Designing a small binder for an HPF/RaiA family protein

A surface that mixes oily side chains with arginines poses a chemical problem: a binder must cover the nonpolar parts while accommodating charges that are costly to take out of water. Here that surface is a largely helical site on an HPF/RaiA family ribosome-associated protein from unclassified Burkholderiales, and the partner is a 63-residue helical minibinder. Every structure and binding outcome below is a computer prediction, and none comes from an experiment.

Target sequence: MQVHFKPRHPQAADLRDLTERRVRFALRRLGWLVPRAEVQMSDVNGPRGGLDKRCQVELRTDGAGSVVVASVASDWRSALDNALARAARVLMRLWRRGNDSRRMRQRLINHDC

Starting binder: SYEEELEEFERRIESDEGLRIVARNAPRYLAFFRELYERGKISEREYKKYSGYADLAVVLFGQ

Folding the sequences together gives this model.
Amino acid sequence: MQVHFKPRHPQAADLRDLTERRVRFALRRLGWLVPRAEVQMSDVNGPRGGLDKRCQVELRTDGAGSVVVASVASDWRSALDNALARAARVLMRLWRRGNDSRRMRQRLINHDC
Amino acid sequence: SYEEELEEFERRIESDEGLRIVARNAPRYLAFFRELYERGKISEREYKKYSGYADLAVVLFGQ
């Protein structure tokens, strides 16, 4: 699995090794589904009073398109962890949809009609 | 049988309650999938898939 890190703020560049290790570890067995991940860390302008660190995670999935999630927090590590949790939930939903399709096809095959 | 345990795993990952159970017991699930793969009961693709979803349960609910 390839992990690409895109710091959009000079201070975010120091988090490359942490970010790549965290993402690779979380998804290390899912390279067959997610061959590529991209992480962008930026600083957002706004009146949020200290919630100004944004992390976007894009997962390129095999056959299911891209999953893009983002989180804003007071620091980039928290934003990354939150974005990864959101990405995990989306991947779980893709798995659930695949299971539902398989179960529906199995019912049609059993010839109960 | 191992087939019944795989079917239960597939049901558990369909709900948040089941995913929390998987996250709490991830080492046991991972060892089980590795044993099945080593004994030729599941393919390498199946092993990676089941183990990957166990890892995602830990990301989501593993405190």

Each mutant is compared with the parent, the best design so far, which stays the same unless a mutation is said to be carried forward.

What does E14F do in the binder's first helix? Predicted affinity holds about level. Glu14 packs against the target's Arg96, makes a backbone hydrogen bond to it and forms a salt bridge with Arg103, but lies near the like-charged Asp100. Phenylalanine keeps only the packing, so losing the repulsion may offset losing the polar bonds.

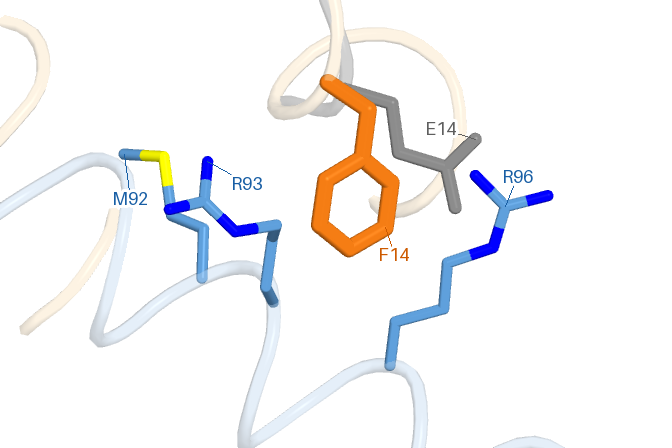
E14F near target Met92, Arg93 and Arg96, with the old binder laid onto the new pose, the old side chain gray, the new one orange and the target's residues blue. Here and below, any dashes link polar atoms that lie close in one sampled model; only those that persist from model to model count as bonds in the text.

How does a smaller side chain fare there, in E14V? Again predicted affinity hardly moves. Valine also just rests against the target's Arg96, suggesting that the starting design depends little on this glutamate.

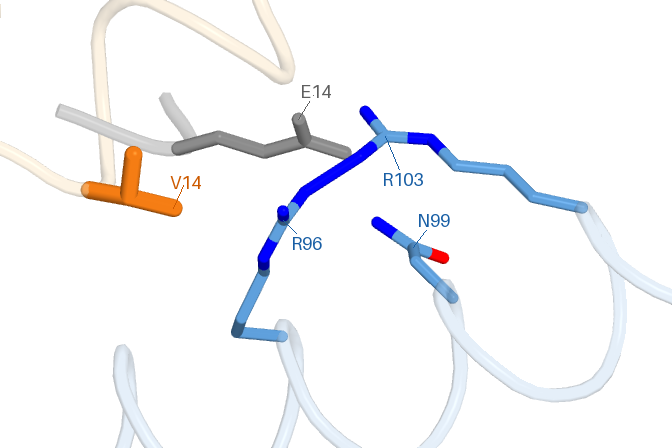
E14V with target Arg96, Asn99 and Arg103.

What about G52F, in the binder's third helix? Predicted affinity falls sharply. Gly52 only grazes the target's loop residues Arg29 and Leu30, and the mutant yields no reliable bound structure. The helix probably passes too close to that loop to fit a ring.

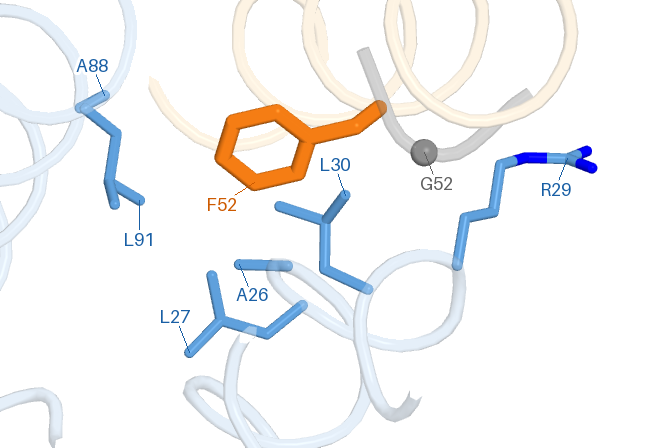
G52F with target Arg29, Leu30 and their neighbors.

What follows from D16Q, in the second helix? Predicted affinity falls. Asp16 forms a salt bridge with the target's Arg89, whereas neutral glutamine finds no lasting partner. The binder shifts and its Glu14 pairs with the target's Arg96, which apparently does not make up the loss.

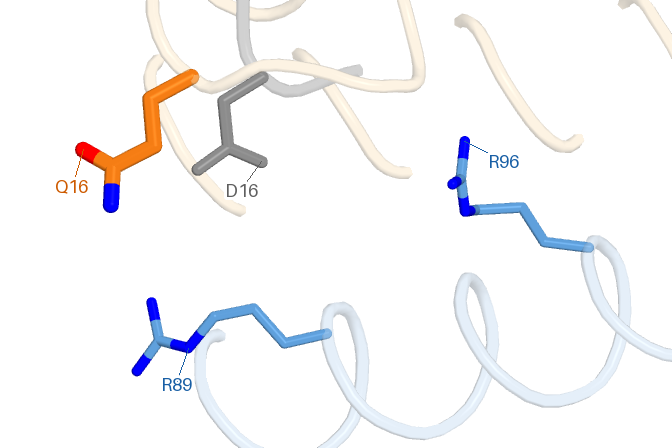
D16Q with target Arg89 and Arg96.

Does adding a hydroxyl with F61Y matter? Predicted affinity is about the same. Phe61, late in the third helix, only brushes the target's Arg89, while tyrosine hydrogen-bonds to it. Such a bond may be worth little where water can supply a similar one.

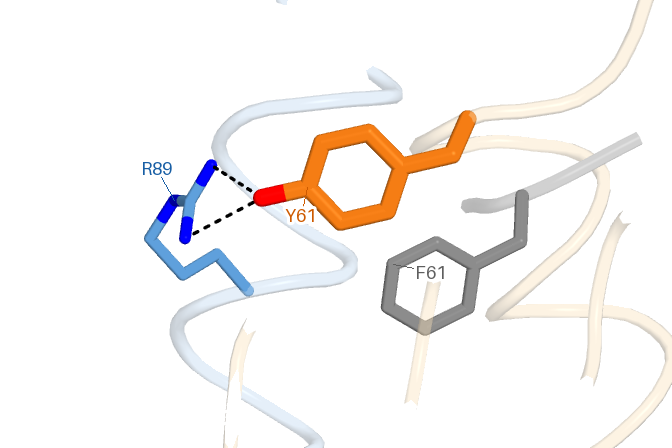
F61Y with target Arg89.

And L60E, one position earlier? Predicted affinity rises, and the mutation is carried forward. Leu60 packs on the target's Ala88 and Arg89. Glutamate lies against Ala85 and Arg89 and adds a salt bridge to the latter, plausibly suiting a charged neighbor better. Elsewhere, the binder's Glu14 pairs with the target's Arg96, and its Tyr53 gains packing on Arg96 and a hydrogen bond to Asn99, so the benefit may be spread across the interface.

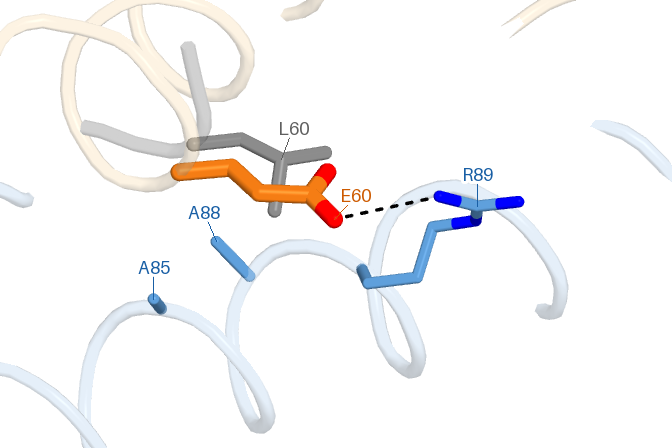
L60E with target Ala85, Ala88 and Arg89.

What does shortening an acid do, in E14D? Predicted affinity rises, making this mutant the parent. Both glutamate and aspartate form a salt bridge with the target's Arg96, so the contacts alone do not explain the gain. The shorter side chain may give up less freedom in making it.

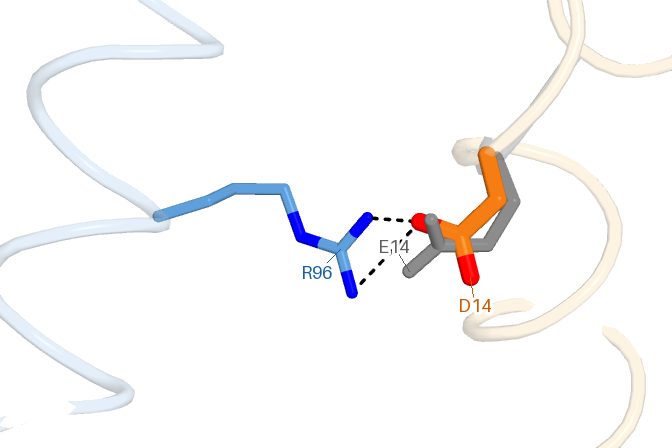
E14D with target Arg96.

How does phenylalanine fare in this background, as D14F? Predicted affinity drops steeply. The salt bridge to the target's Arg96 is no longer possible, and no convincing complex emerges. Since phenylalanine is tolerated here in the starting design, the interface seems to rely on this acid only after the intervening mutations.

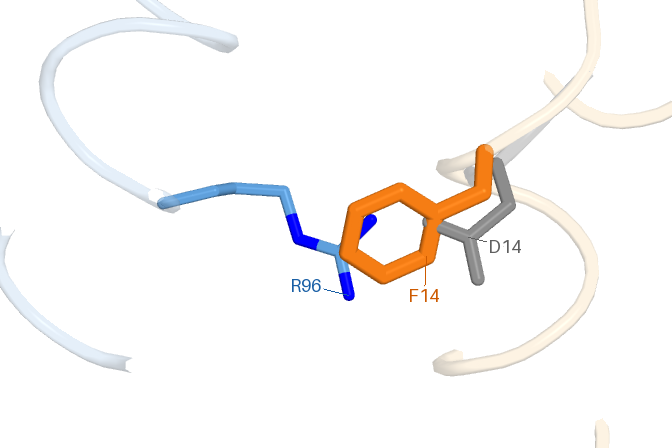
D14F, laid onto the parent's pose, with target Arg96.

What does an extra carbon do in V59I, on the third helix? Predicted affinity stays about where it is. Val59 packs on the target's Ala26, Leu84 and Ala88. Isoleucine keeps these and reaches Leu27, so this nonpolar patch appears to have spare room without rewarding its use.

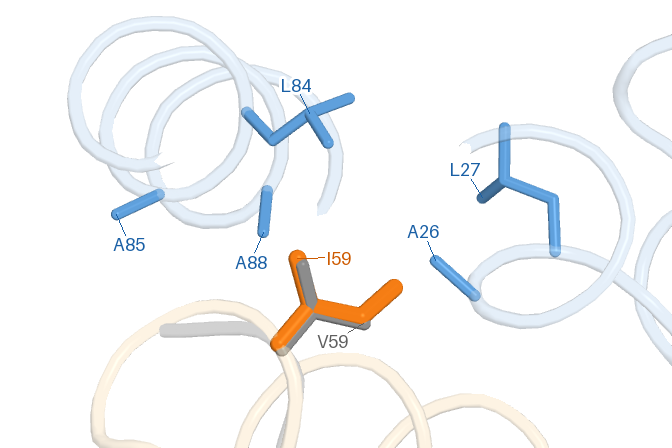
V59I with target Ala26, Leu27, Leu84 and Ala88.

What happens with the isomer swap L56I, a turn away? There is a large fall in predicted affinity. Leu56 nestles among the target's Leu30, Ala88, Leu91, Met92 and Trp95, but the mutant cannot be placed with confidence. Isoleucine is similarly oily yet branches nearer the backbone, which suggests that this pocket selects for shape.

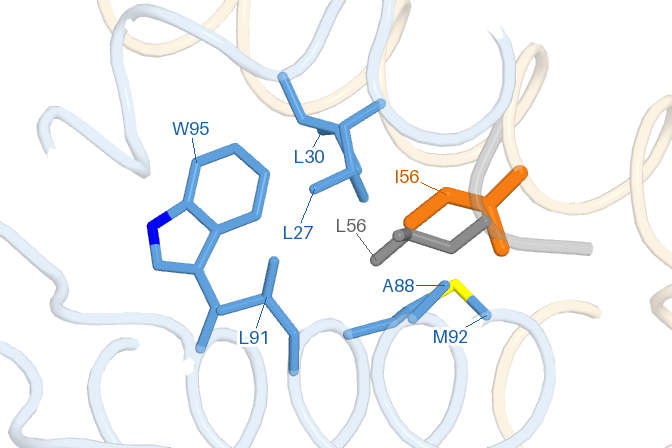
L56I with target Leu30, Ala88, Leu91, Met92 and Trp95.

What about an amide at binder position 59, in V59N? Predicted affinity falls a long way, with no dependable binding mode. Valine's neighbors on the target, Ala26, Leu84 and Ala88, have no side chains that could hydrogen-bond with asparagine. Given that isoleucine is tolerated, polarity is the likely trouble.

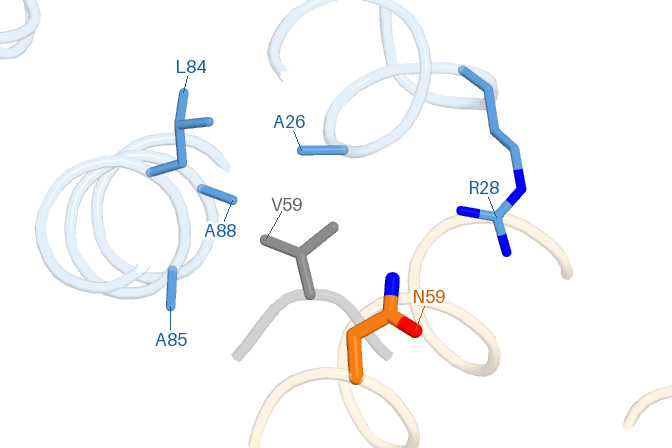
V59N with target Ala26, Leu84 and Ala88.

How does Y53W change things in the third helix? Predicted affinity is far lower. Tyr53 lies against the target's Met92, Trp95 and Arg96 and hydrogen-bonds to Asn99. The mutant has no trustworthy docked structure, perhaps because tryptophan is bulkier and lacks the hydroxyl.

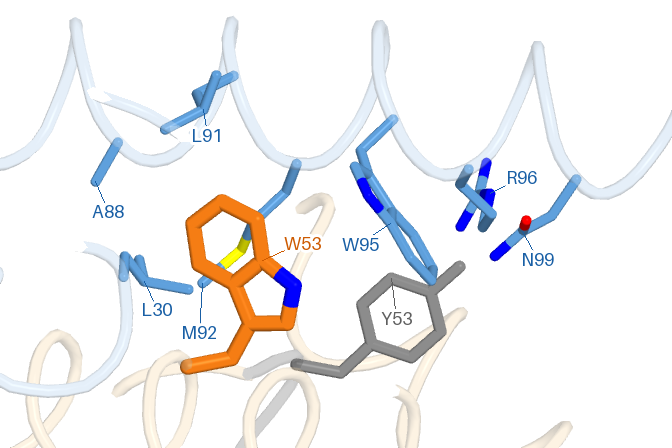
Y53W with target Met92, Trp95, Arg96 and Asn99.

And proline within that helix, in L56P? Predicted affinity plunges, and the binder finds no convincing placement. Proline probably cannot fill leucine's pocket beside the target's Leu30, Met92 and Trp95, and it lacks the backbone NH that a helix uses for hydrogen bonding. As with isoleucine, being nonpolar seems insufficient.

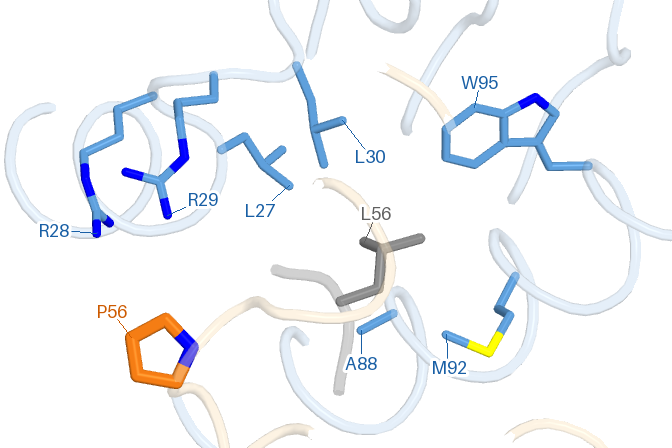
L56P, laid onto the parent's pose, with target Leu30, Ala88, Met92 and Trp95.

What comes of L19R, in the second helix? Predicted affinity rises, and this mutant becomes the parent. Like leucine, arginine packs on the target's Met92, presumably through its carbon chain, but it brings a positive charge near Arg89 and Arg93. The binder's Glu60 loses its salt bridge to Arg89, while its Glu10 gains one to the target's Arg103. These mixed changes offer no clear explanation.

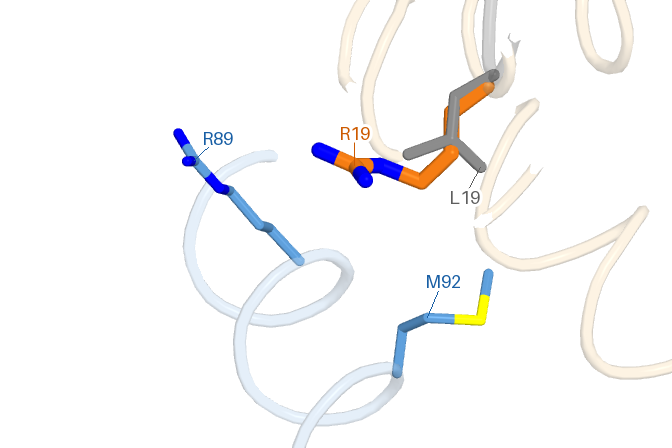
L19R with target Arg89 and Met92.

What is the effect of E10W, in the first helix? Predicted affinity falls heavily. Glu10 forms salt bridges with the target's Arg96 and Arg103 and a backbone hydrogen bond to Arg96, whereas tryptophan makes no persistent contact. The binder's Tyr53 also loses its packing on Arg96. New packing, including binder Arg45 and Lys49 on target Trp32, apparently cannot replace the acid.

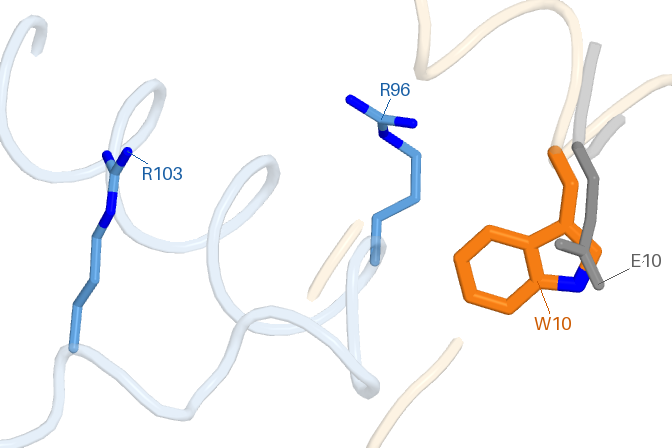
E10W with target Arg96 and Arg103.

How does V59I behave in the present parent? Predicted affinity is again little changed. Isoleucine once more adds the target's Leu27 to valine's contacts with Ala26, Leu84 and Ala88, so either side chain seems adequate.

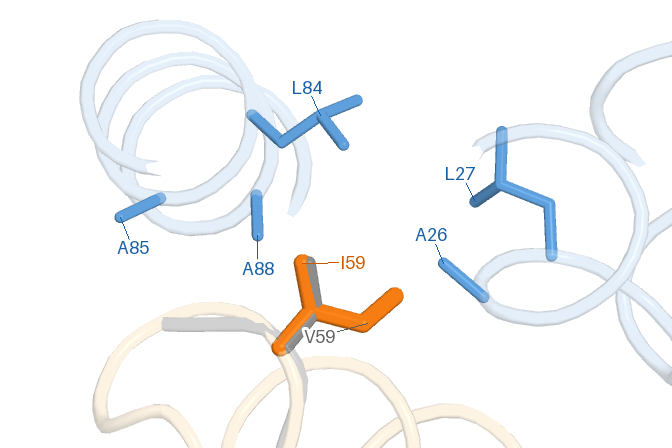
V59I with target Ala26, Leu27, Leu84 and Ala88.

What does K48F do, earlier in the third helix? Predicted affinity remains much the same. Lysine and phenylalanine both pack on the target's loop residue Trp32, and in the mutant the binder's Val59 also touches the target's Leu27. Lysine's carbon chain may already offer Trp32 as much as a ring can.

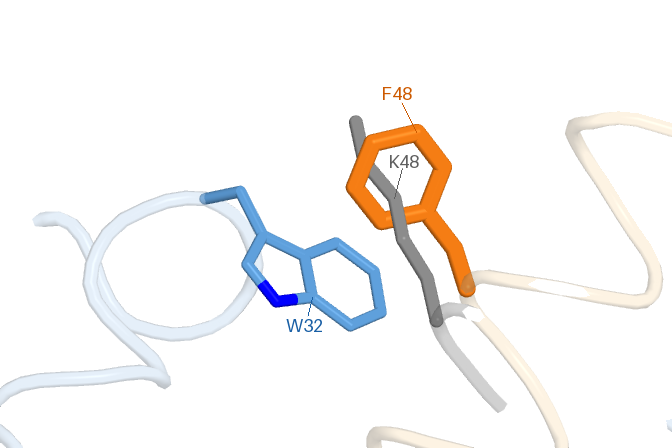
K48F with target Trp32.

What about trimming a first-helix side chain with I13A? Predicted affinity barely changes. Alanine still touches the target's Arg96, as isoleucine does, though the binder's Glu10 loses its salt bridge to Arg103. Neither the bulk nor that bridge appears essential.

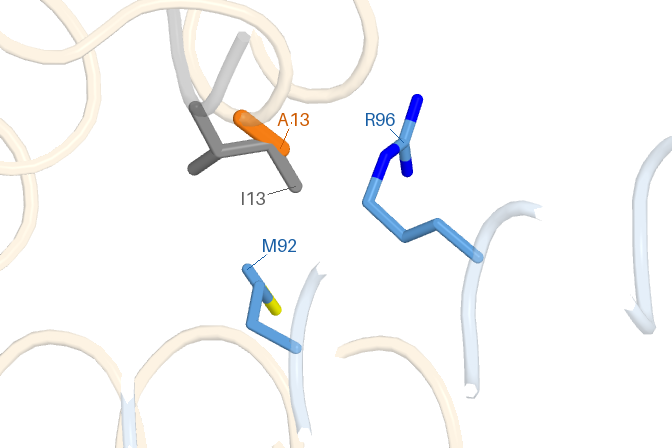
I13A with target Met92 and Arg96.

The best design overall combines L60E, E14D and L19R. Its predicted affinity is far above that of the starting binder, and its interface is modelled with confidence.

Final binder: SYEEELEEFERRIDSDEGRRIVARNAPRYLAFFRELYERGKISEREYKKYSGYADLAVVEFGQ

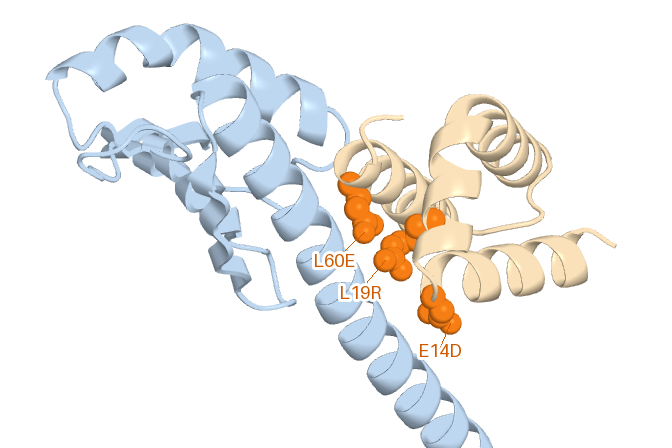
The final complex, with the target pale blue, the binder pale orange and the side chains that differ from the start as orange spheres.

For this target, the predictions favor a closely fitted third helix. The binder needs leucine at 56 for the pocket around target Leu30, Leu91 and Met92, tyrosine at 53 beside target Trp95 and Asn99, and valine or isoleucine at 59. They disfavor a ring in place of Gly52, tryptophan at 53, isoleucine or proline at 56, and asparagine at 59.

Around that core, the predictions favor acids facing the target's arginines: binder Glu10 and Asp14 toward Arg96, and Glu60 beside Arg89, with Asp16 also preferred to glutamine in the starting design. Aromatic replacements for Glu10 or Asp14 are best avoided. The binder's Arg19 is favored despite the positive charges nearby, so charge matching is only a guide. Binder positions 13, 48 and 61 accept the substitutions tried, with no clear predicted gain.